# Substitutions in a helical minibinder against hemerythrin

The surface that this binder covers on hemerythrin from Rhodospirillales consists mainly of helices and the loops beside them. It mixes nonpolar and aromatic side chains with charged groups. The binder, an 85-residue miniprotein, laid two helices across it.

Target sequence: MPLIQWTDDFLIGHTAIDYDHQMLVNITNQVYDMKNAPKVSNAQIGQCMKQLVDYVERHFRREEEIFGATDYPLTDSHKKMHRDLEKVAREIYDLYRREPDLLNFGEVTEFLKRWLLDHILKHDMGYKPYLKG

Starting binder sequence: MSDDEEAKELLAMLTRIMKGEDEFQDYASKEYPNYKKNGSPEDVEEFKEEVQEEYDKMSDAYGNLAKAFIRRMMRRIRRRRRRRR

Predicted complex (target, then binder):
């Protein structure tokens, strides 16, 4: 069973955002699945975590361009939240790179799910009404 | 409290703050059209400022809990390094 099962309830209704959200779910599930896979190296997991963090940063810039062009009143605050999320995600990746054997991988993946992905999928619904006009 | 229970408690607190943020955004999105329809431009701007202030408070609380979780991870790393010696 995947860590996050995609449902259409997550759809924002914008093609680029919905594609990004599905990709983020897929990458997050891949990081999670590696803990259950035999003979997966720390380097392989670290590379997948790097892909996740890098994709998040690109996604947030696309998202900010999209909702920033609307009457969404929380544009500035939402951008600030994105910077905080990026900083925390990058810090976790750096900790994993330095001390992969000493981190609890289960706690890391659960934190990434709740801090990063649940927030993205649920919190981004706040601007959904503003995209259609 | 065990390390597992501490981690679960911190994650539960993050979840409660996120739920509060979601509820607040839902409130703001329902009330904003009312202010645009019935309020002066000044009323609309005041509403936006109040909404931003509340959102910033929740965002700060969320960030502080995330930092506490990171500090917990660093503390556990330092303990495990000492035990390996």
């Amino acid at each position: 069973m995947p860590l996050i099962q995609w449902t259409d309830d997550f759809l924002i209704g914008h093609t680029a955002i919905d594609y990004d959200h599905q990709m983020l779910v897929n990458i997050t599930n891949q990081v999670y699945d590696m803990k259950n896979a035999p003979k997966v190296s720390n380097a392989q997991i670290g590379q997948c975590m790097k892909q996740l963090v890098d994709y998040v940063e690109r996604h947030f810039r696309r998202e900010e361009e999209i909702f920033g062009a609307t009457d969404y009143p929380l544009t500035d605050s939402h951008k600030k939240m994105h910077r905080d999320l990026e900083k925390v995600a990058r810090e976790i990746y750096d900790l994993y790179r330095r001390e992969p054997d000493l981190l609890n991988f289960g706690e890391v993946t659960e934190f990434l799910k709740r801090w990063l992905l649940d927030h993205i999928l649920k919190h981004d619904m706040g601007y959904k009404p503003y995209l259609k006009g | 409290m065990s390390d597992d229970e501490e981690a679960k408690e911190l994650l539960a607190m993050l979840t409660r703050i996120m739920k509060g943020e979601d509820e607040f955004q839902d409130y703001a999105s329902k009330e904003y059209p009312n202010y645009k329809k019935n309020g002066s431009p000044e009323d609309v701007e005041e509403f936006k400022e109040e909404v931003q202030e509340e959102y910033d408070k929740m965002s700060d609380a969320y960030g502080n809990l995330a930092k506490a979780f990171i500090r917990r991870m660093m503390r556990r790393i330092r303990r495990r390094r000492r035990r390996r010696r």

In the starting model, the binder's first helix ran from near target F111 and R114, past H123, to the loop containing D71 and P73. Its second helix ran back from that loop, over target M81, W115 and V88, toward E99 and L102.

All structures and changes in binding described here were computed, and none was measured. Each candidate carried one substitution and was compared with the best design so far.

## Candidate 1: R81K

R81K, near the end of the binder's second helix, ranked better than the starting design. Arginine had formed a salt bridge with target E99 and rested against L102. Lysine, which also carries a positive charge on a long nonpolar stem, preserved both interactions.

These local contacts do not explain the improvement. Farther away, binder T15 and Q25 gained hydrogen bonds to target D118 and Y72, while L14 and Y62 lost packing against target W115. K81 was carried forward.

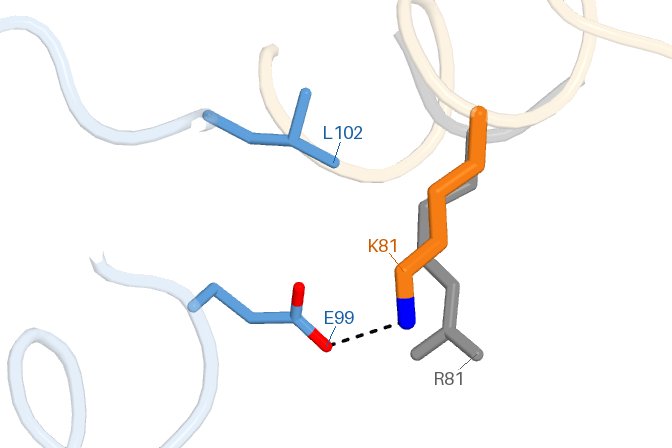
R81K beside target E99 and L102, with the old side chain in gray, the new one in orange and target residues in blue. Only one of the repeated predictions is pictured each time, with dashes for its possible hydrogen bonds; some don't hold up in repeat predictions, and the text doesn't count them.

## Candidate 2: I77L

I77L ranked far worse than the best design so far. On the second helix, isoleucine had nestled among target L95, E99, L102 and L103, but with leucine the complex could not be modelled reliably. The two side chains have the same size and branch at different carbons, which suggests that this patch selects for shape as well as hydrophobicity.

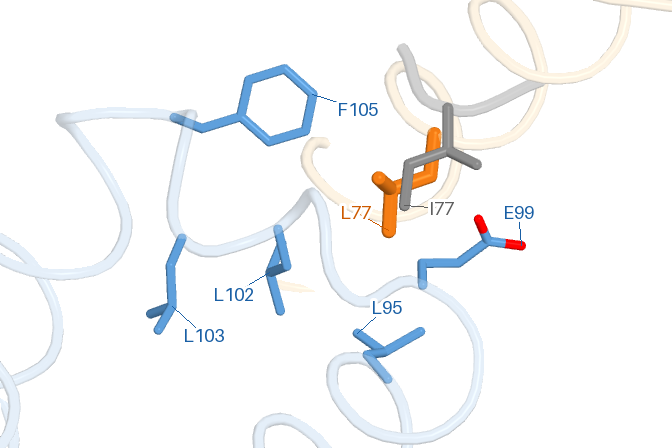
I77L with target L95, E99, L102, L103 and F105.

## Candidate 3: K81V

K81V was predicted to be severely damaging. Lysine had paired with target E99 and touched L102, whereas the valine candidate had no dependable placement on the target. Valine is short, uncharged and less favorable in a helix. Since both arginine and lysine reached E99, a long, positive side chain is probably what this position needs.

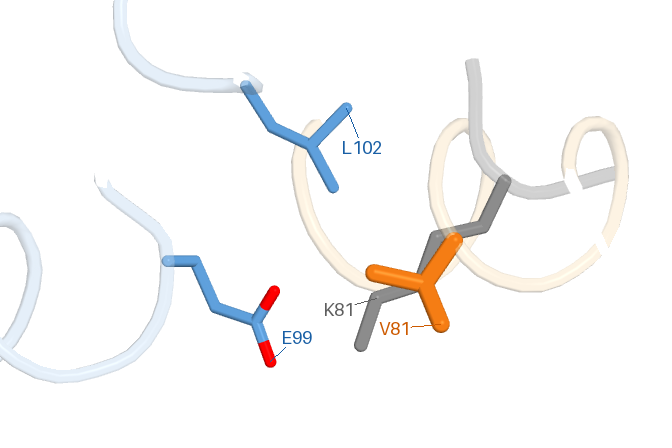
K81V near target E99 and L102.

## Candidate 4: K48I

With K48I, the design came out behind in the prediction. This second-helix position leaned against target P73 whether it held lysine or isoleucine, so the added hydrophobicity brought no new partner. Elsewhere, some packing was gained, while hydrogen bonds from binder T15 to target D118 and from Q25 to H123 disappeared. The contact at position 48 itself offers no explanation for the decline.

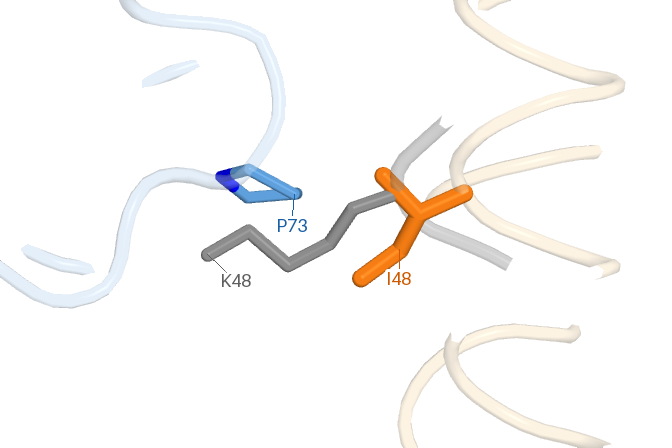
K48I next to target P73.

## Candidate 5: F69W

F69W ranked much worse. The phenylalanine, on the second helix, had lain against target F111, pairing two aromatic rings. Tryptophan is aromatic too, yet the prediction no longer settled on a trustworthy complex. Its larger double ring may not fit the space beside F111.

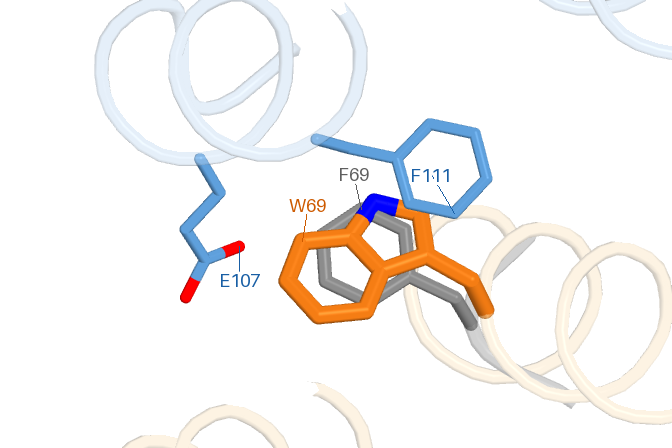
F69W with target E107 and F111.

## Candidate 6: Y32I

The prediction found Y32I damaging. From the first helix, tyrosine had spanned target D71, P73 and Y130, while isoleucine reached only P73. Binder Q25 also lost its hydrogen bond to target Y72 in the same loop. A broad ring seems better able than a compact, branched side chain to bridge that loop and Y130.

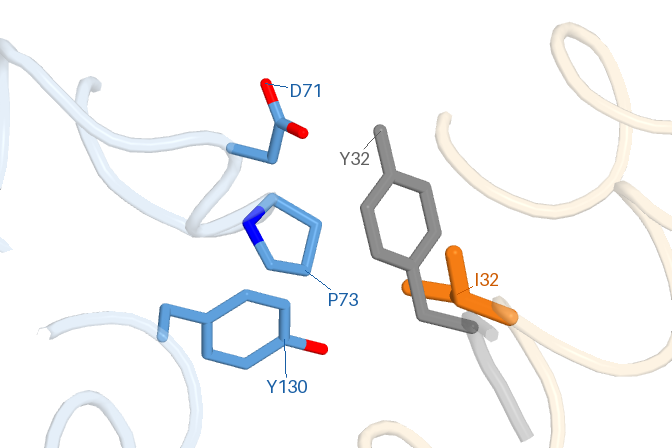
Y32I among target D71, P73 and Y130.

## Candidate 7: D60Y

D60Y ranked worse. The aspartate, on the second helix, had formed a salt bridge with target K80, although it also lay near the negative charge of D84. Tyrosine removed both the attraction and the possible repulsion, and found no lasting contact of its own. The salt bridge was probably worth more than relief from the neighboring like charge.

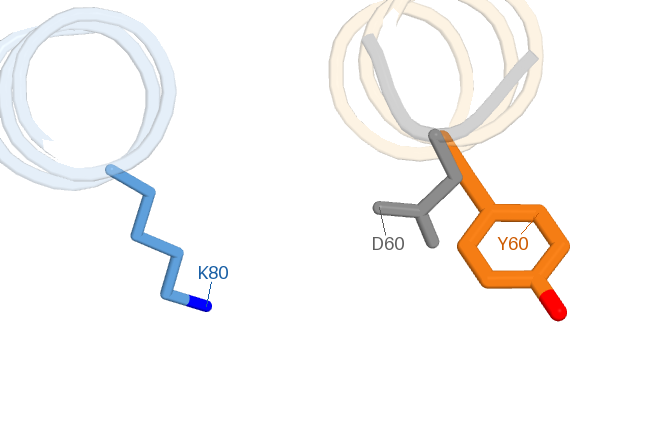
D60Y near target K80.

## Candidate 8: S59K

S59K came out behind the best design so far. Serine, on the second helix, had touched target M81. Lysine kept that contact and added a salt bridge with D84, an apparent gain.

Contacts along the first helix shifted, however: binder L14 and E21 gained interactions, while T15, M18 and Q25 lost some. The longer side chain may have altered how the binder sat, though the cause is uncertain. A new salt bridge did not guarantee better predicted binding.

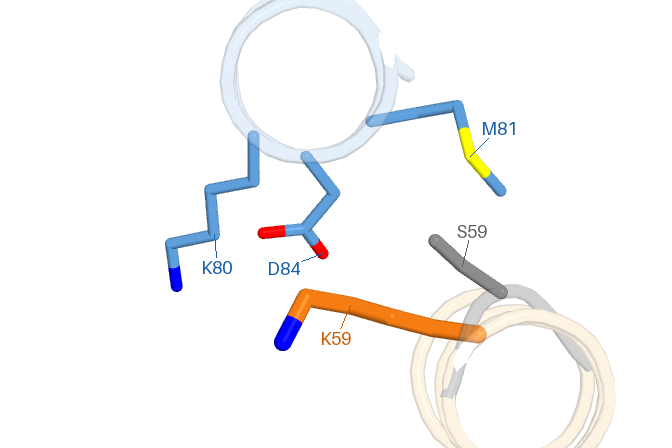
S59K with target K80, M81 and D84.

## Candidate 9: Y55M

For Y55M, the ranking was worse. Tyrosine had extended from the second helix across target L74, S77, H78, M81 and H123, and had hydrogen-bonded to H123. Methionine retained only the contact with L74, and binder Q25 lost its own hydrogen bond to H123. This partly polar site appears to suit a wide ring tipped with a hydroxyl, neither of which methionine offers.

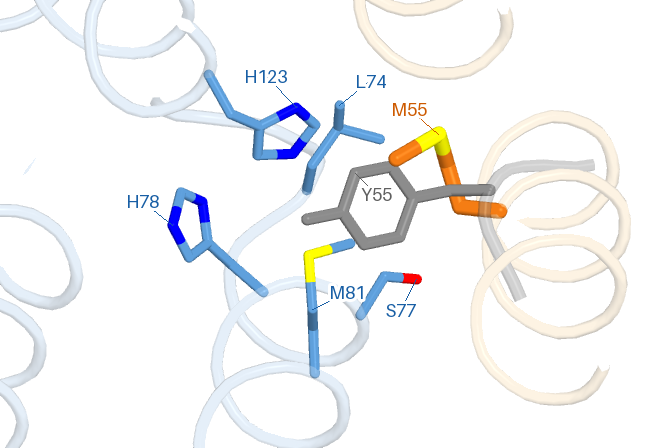
Y55M amid target L74, S77, H78, M81 and H123.

## Candidate 10: F69V

F69V fell far behind in the prediction. The phenylalanine ring that had met target F111 was gone, and the binder's position became uncertain. Valine is probably too short to cover the same surface. With both a larger and a smaller replacement faring badly, position 69 appears to need a close match in size and shape.

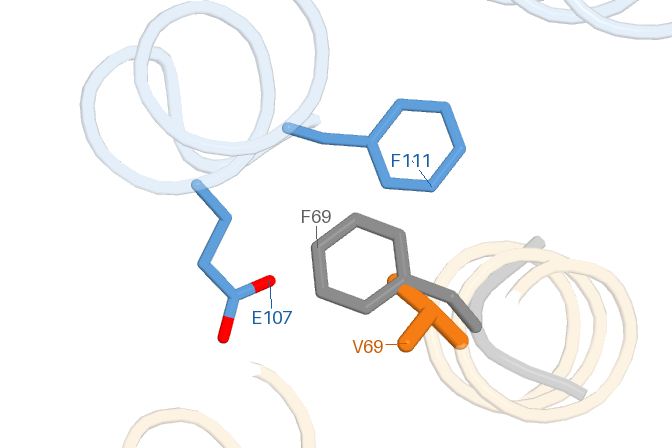
F69V beside target E107 and F111.

## Candidate 11: I70S

I70S was predicted to be highly damaging. Isoleucine, on the second helix, had fitted against target V88, E91 and I92, and no convincing arrangement of the complex emerged with serine. A small, polar side chain would be expected to leave the nonpolar surfaces of V88 and I92 poorly covered.

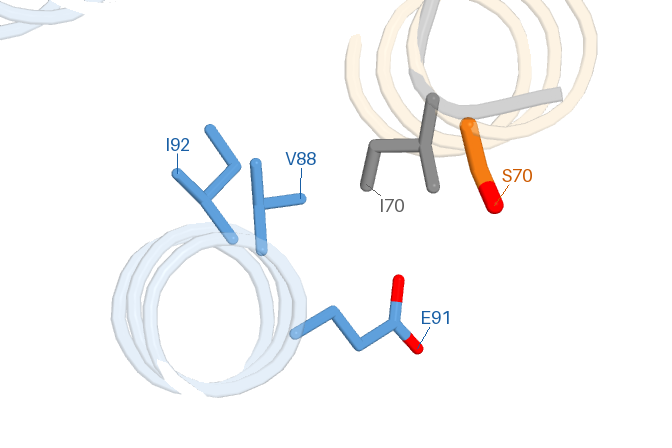
I70S with target V88, E91 and I92, the variant being laid onto the earlier design's pose.

## Candidate 12: K36N

The K36N candidate ranked far worse. Lysine, on the first helix, had made a salt bridge with target D71 at one end of the interface. With asparagine, which is shorter and neutral, the binder could not be placed with any assurance. This suggests that a charge pair can matter greatly even at the edge of a site.

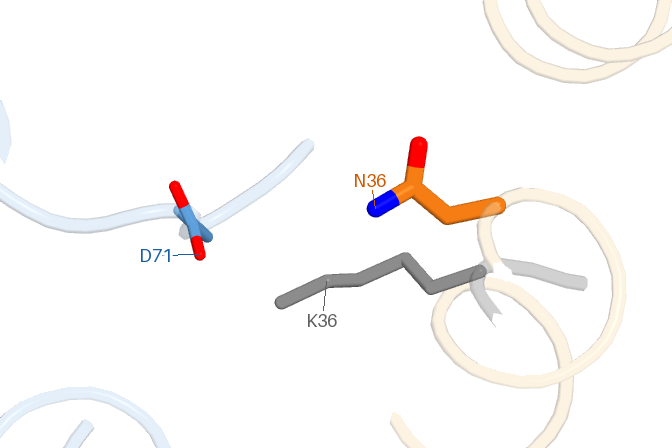
K36N near target D71.

## Candidate 13: L11F

L11F was predicted to be advantageous. Leucine, early in the first helix, had touched target E110, F111 and R114. Phenylalanine kept those partners and also reached E107. Its broad, flat ring plausibly covered more of F111 and of the nonpolar stems of the charged residues.

Nearby, binder L14 gained packing against target R114 and W115, and E21 gained a hydrogen bond to H119. Binder D4 no longer lay close to the like-charged E107, although T15 and M18 lost contacts with target D118. F11 joined K81 in the best design so far.

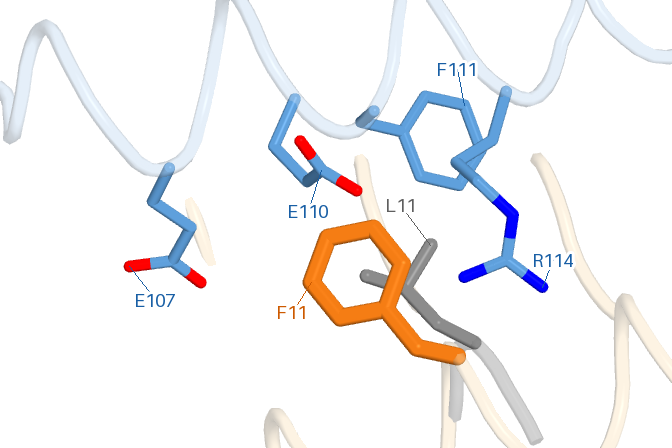
L11F with target E107, E110, F111 and R114.

## Candidate 14: D22Y

D22Y ranked worse than the design carrying F11 and K81. The aspartate, on the first helix, had touched target H123 and hydrogen-bonded to it. Tyrosine spread over K122, H123 and M125 but gave up that bond. Among other shifts, binder L14 lost its packing against target R114 and W115. The wider coverage apparently did not make up for these losses.

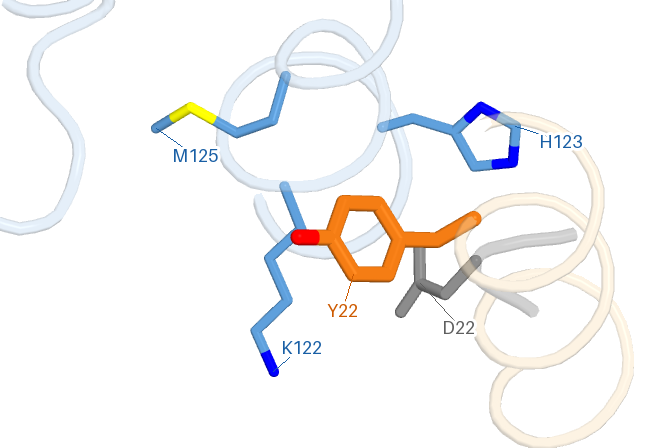
D22Y beside target K122, H123 and M125.

## Candidate 15: D56S

D56S was predicted to be tolerated, leaving the ranking about the same. In the best design so far, this second-helix aspartate only grazed target K80, and serine made no persistent contact. There seems to have been little to lose. With no clear gain, D56 was retained.

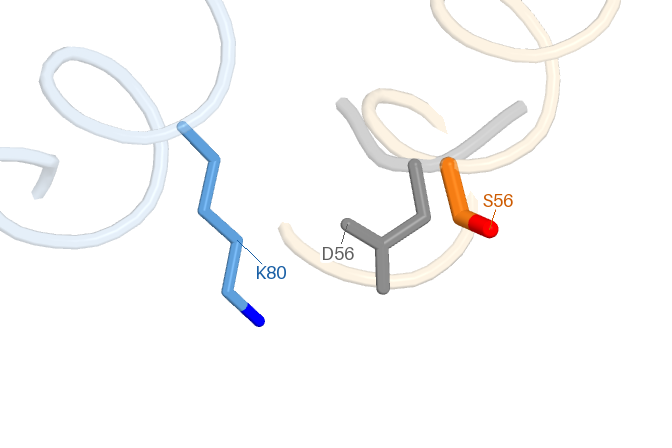
D56S near target K80.

## Candidate 16: G63L

G63L came out ahead in the prediction. Glycine, in the middle of the second helix, had made no regular contact with the target, whereas leucine reached D84. Binder Q52 and Y55 also gained packing against target L74, while several hydrogen bonds were exchanged or lost.

Aspartate is not an obvious partner for leucine, so the benefit may have come from filling an empty space. Leucine also favors a helix much more than glycine does and may have steadied this segment. L63 was kept.

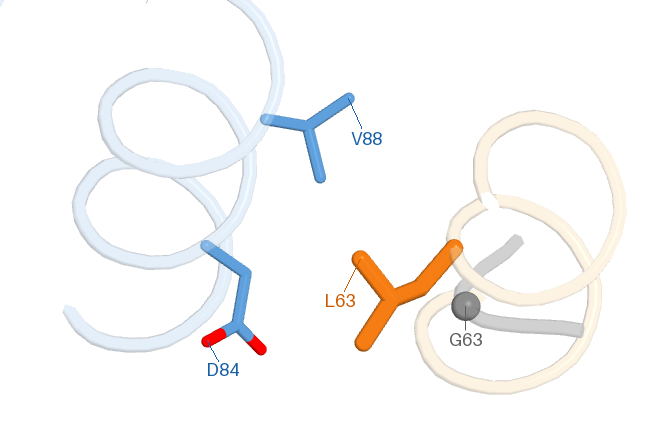
G63L with target D84 and V88.

## The final design: L11F, G63L and R81K

The best design overall combined L11F, G63L and R81K. It ranked far better than the starting design, and its interface was predicted with confidence.

Final binder sequence: MSDDEEAKELFAMLTRIMKGEDEFQDYASKEYPNYKKNGSPEDVEEFKEEVQEEYDKMSDAYLNLAKAFIRRMMRRIRRRKRRRR

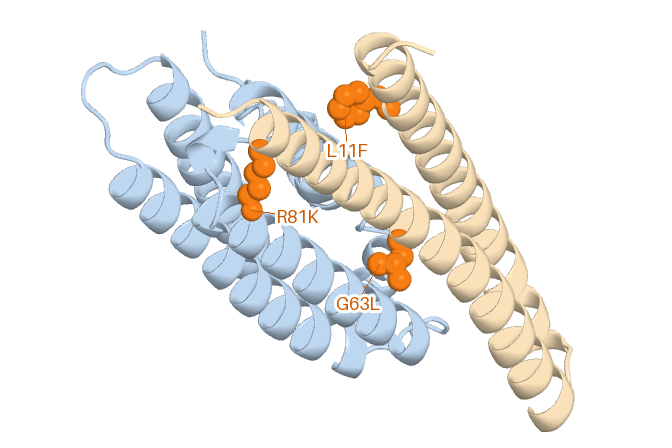
The whole final complex, with the target in pale blue, the binder in pale orange and the side chains that differ from the start as orange spheres.

## What this target wants from a binder

The predictions favor closely fitted nonpolar side chains along the second helix: binder F69 against target F111, I70 against E91 and I92, and I77 beside L102 and L103. Every replacement tried at these positions ranked far worse. Binder Y62, A66 and M73 also covered the target's nonpolar surface in the model, but their importance was not tested.

Long, positive side chains are favored at both ends of the interface, with binder K36 facing target D71 and K81 facing E99. Between them, the predictions favor aspartate at binder position 60, near target K80, and at 22, bonded to H123. Tyrosine is preferred at 32, where it links target D71, P73 and Y130, and at 55, where it spans L74, S77, H78 and M81.

Extra bulk was predicted to help as phenylalanine at binder position 11, over target F111 and R114, and as leucine in place of glycine at 63, while position 56 tolerated serine. The predictions argue against reshaping the fitted nonpolar residues, removing the charges at either end or trading hydrogen bonds and salt bridges for bulk. Added hydrophobicity at 48 and a new charge pair at 59 were also disfavored, so an appealing local change still has to be judged by its effect on the whole interface.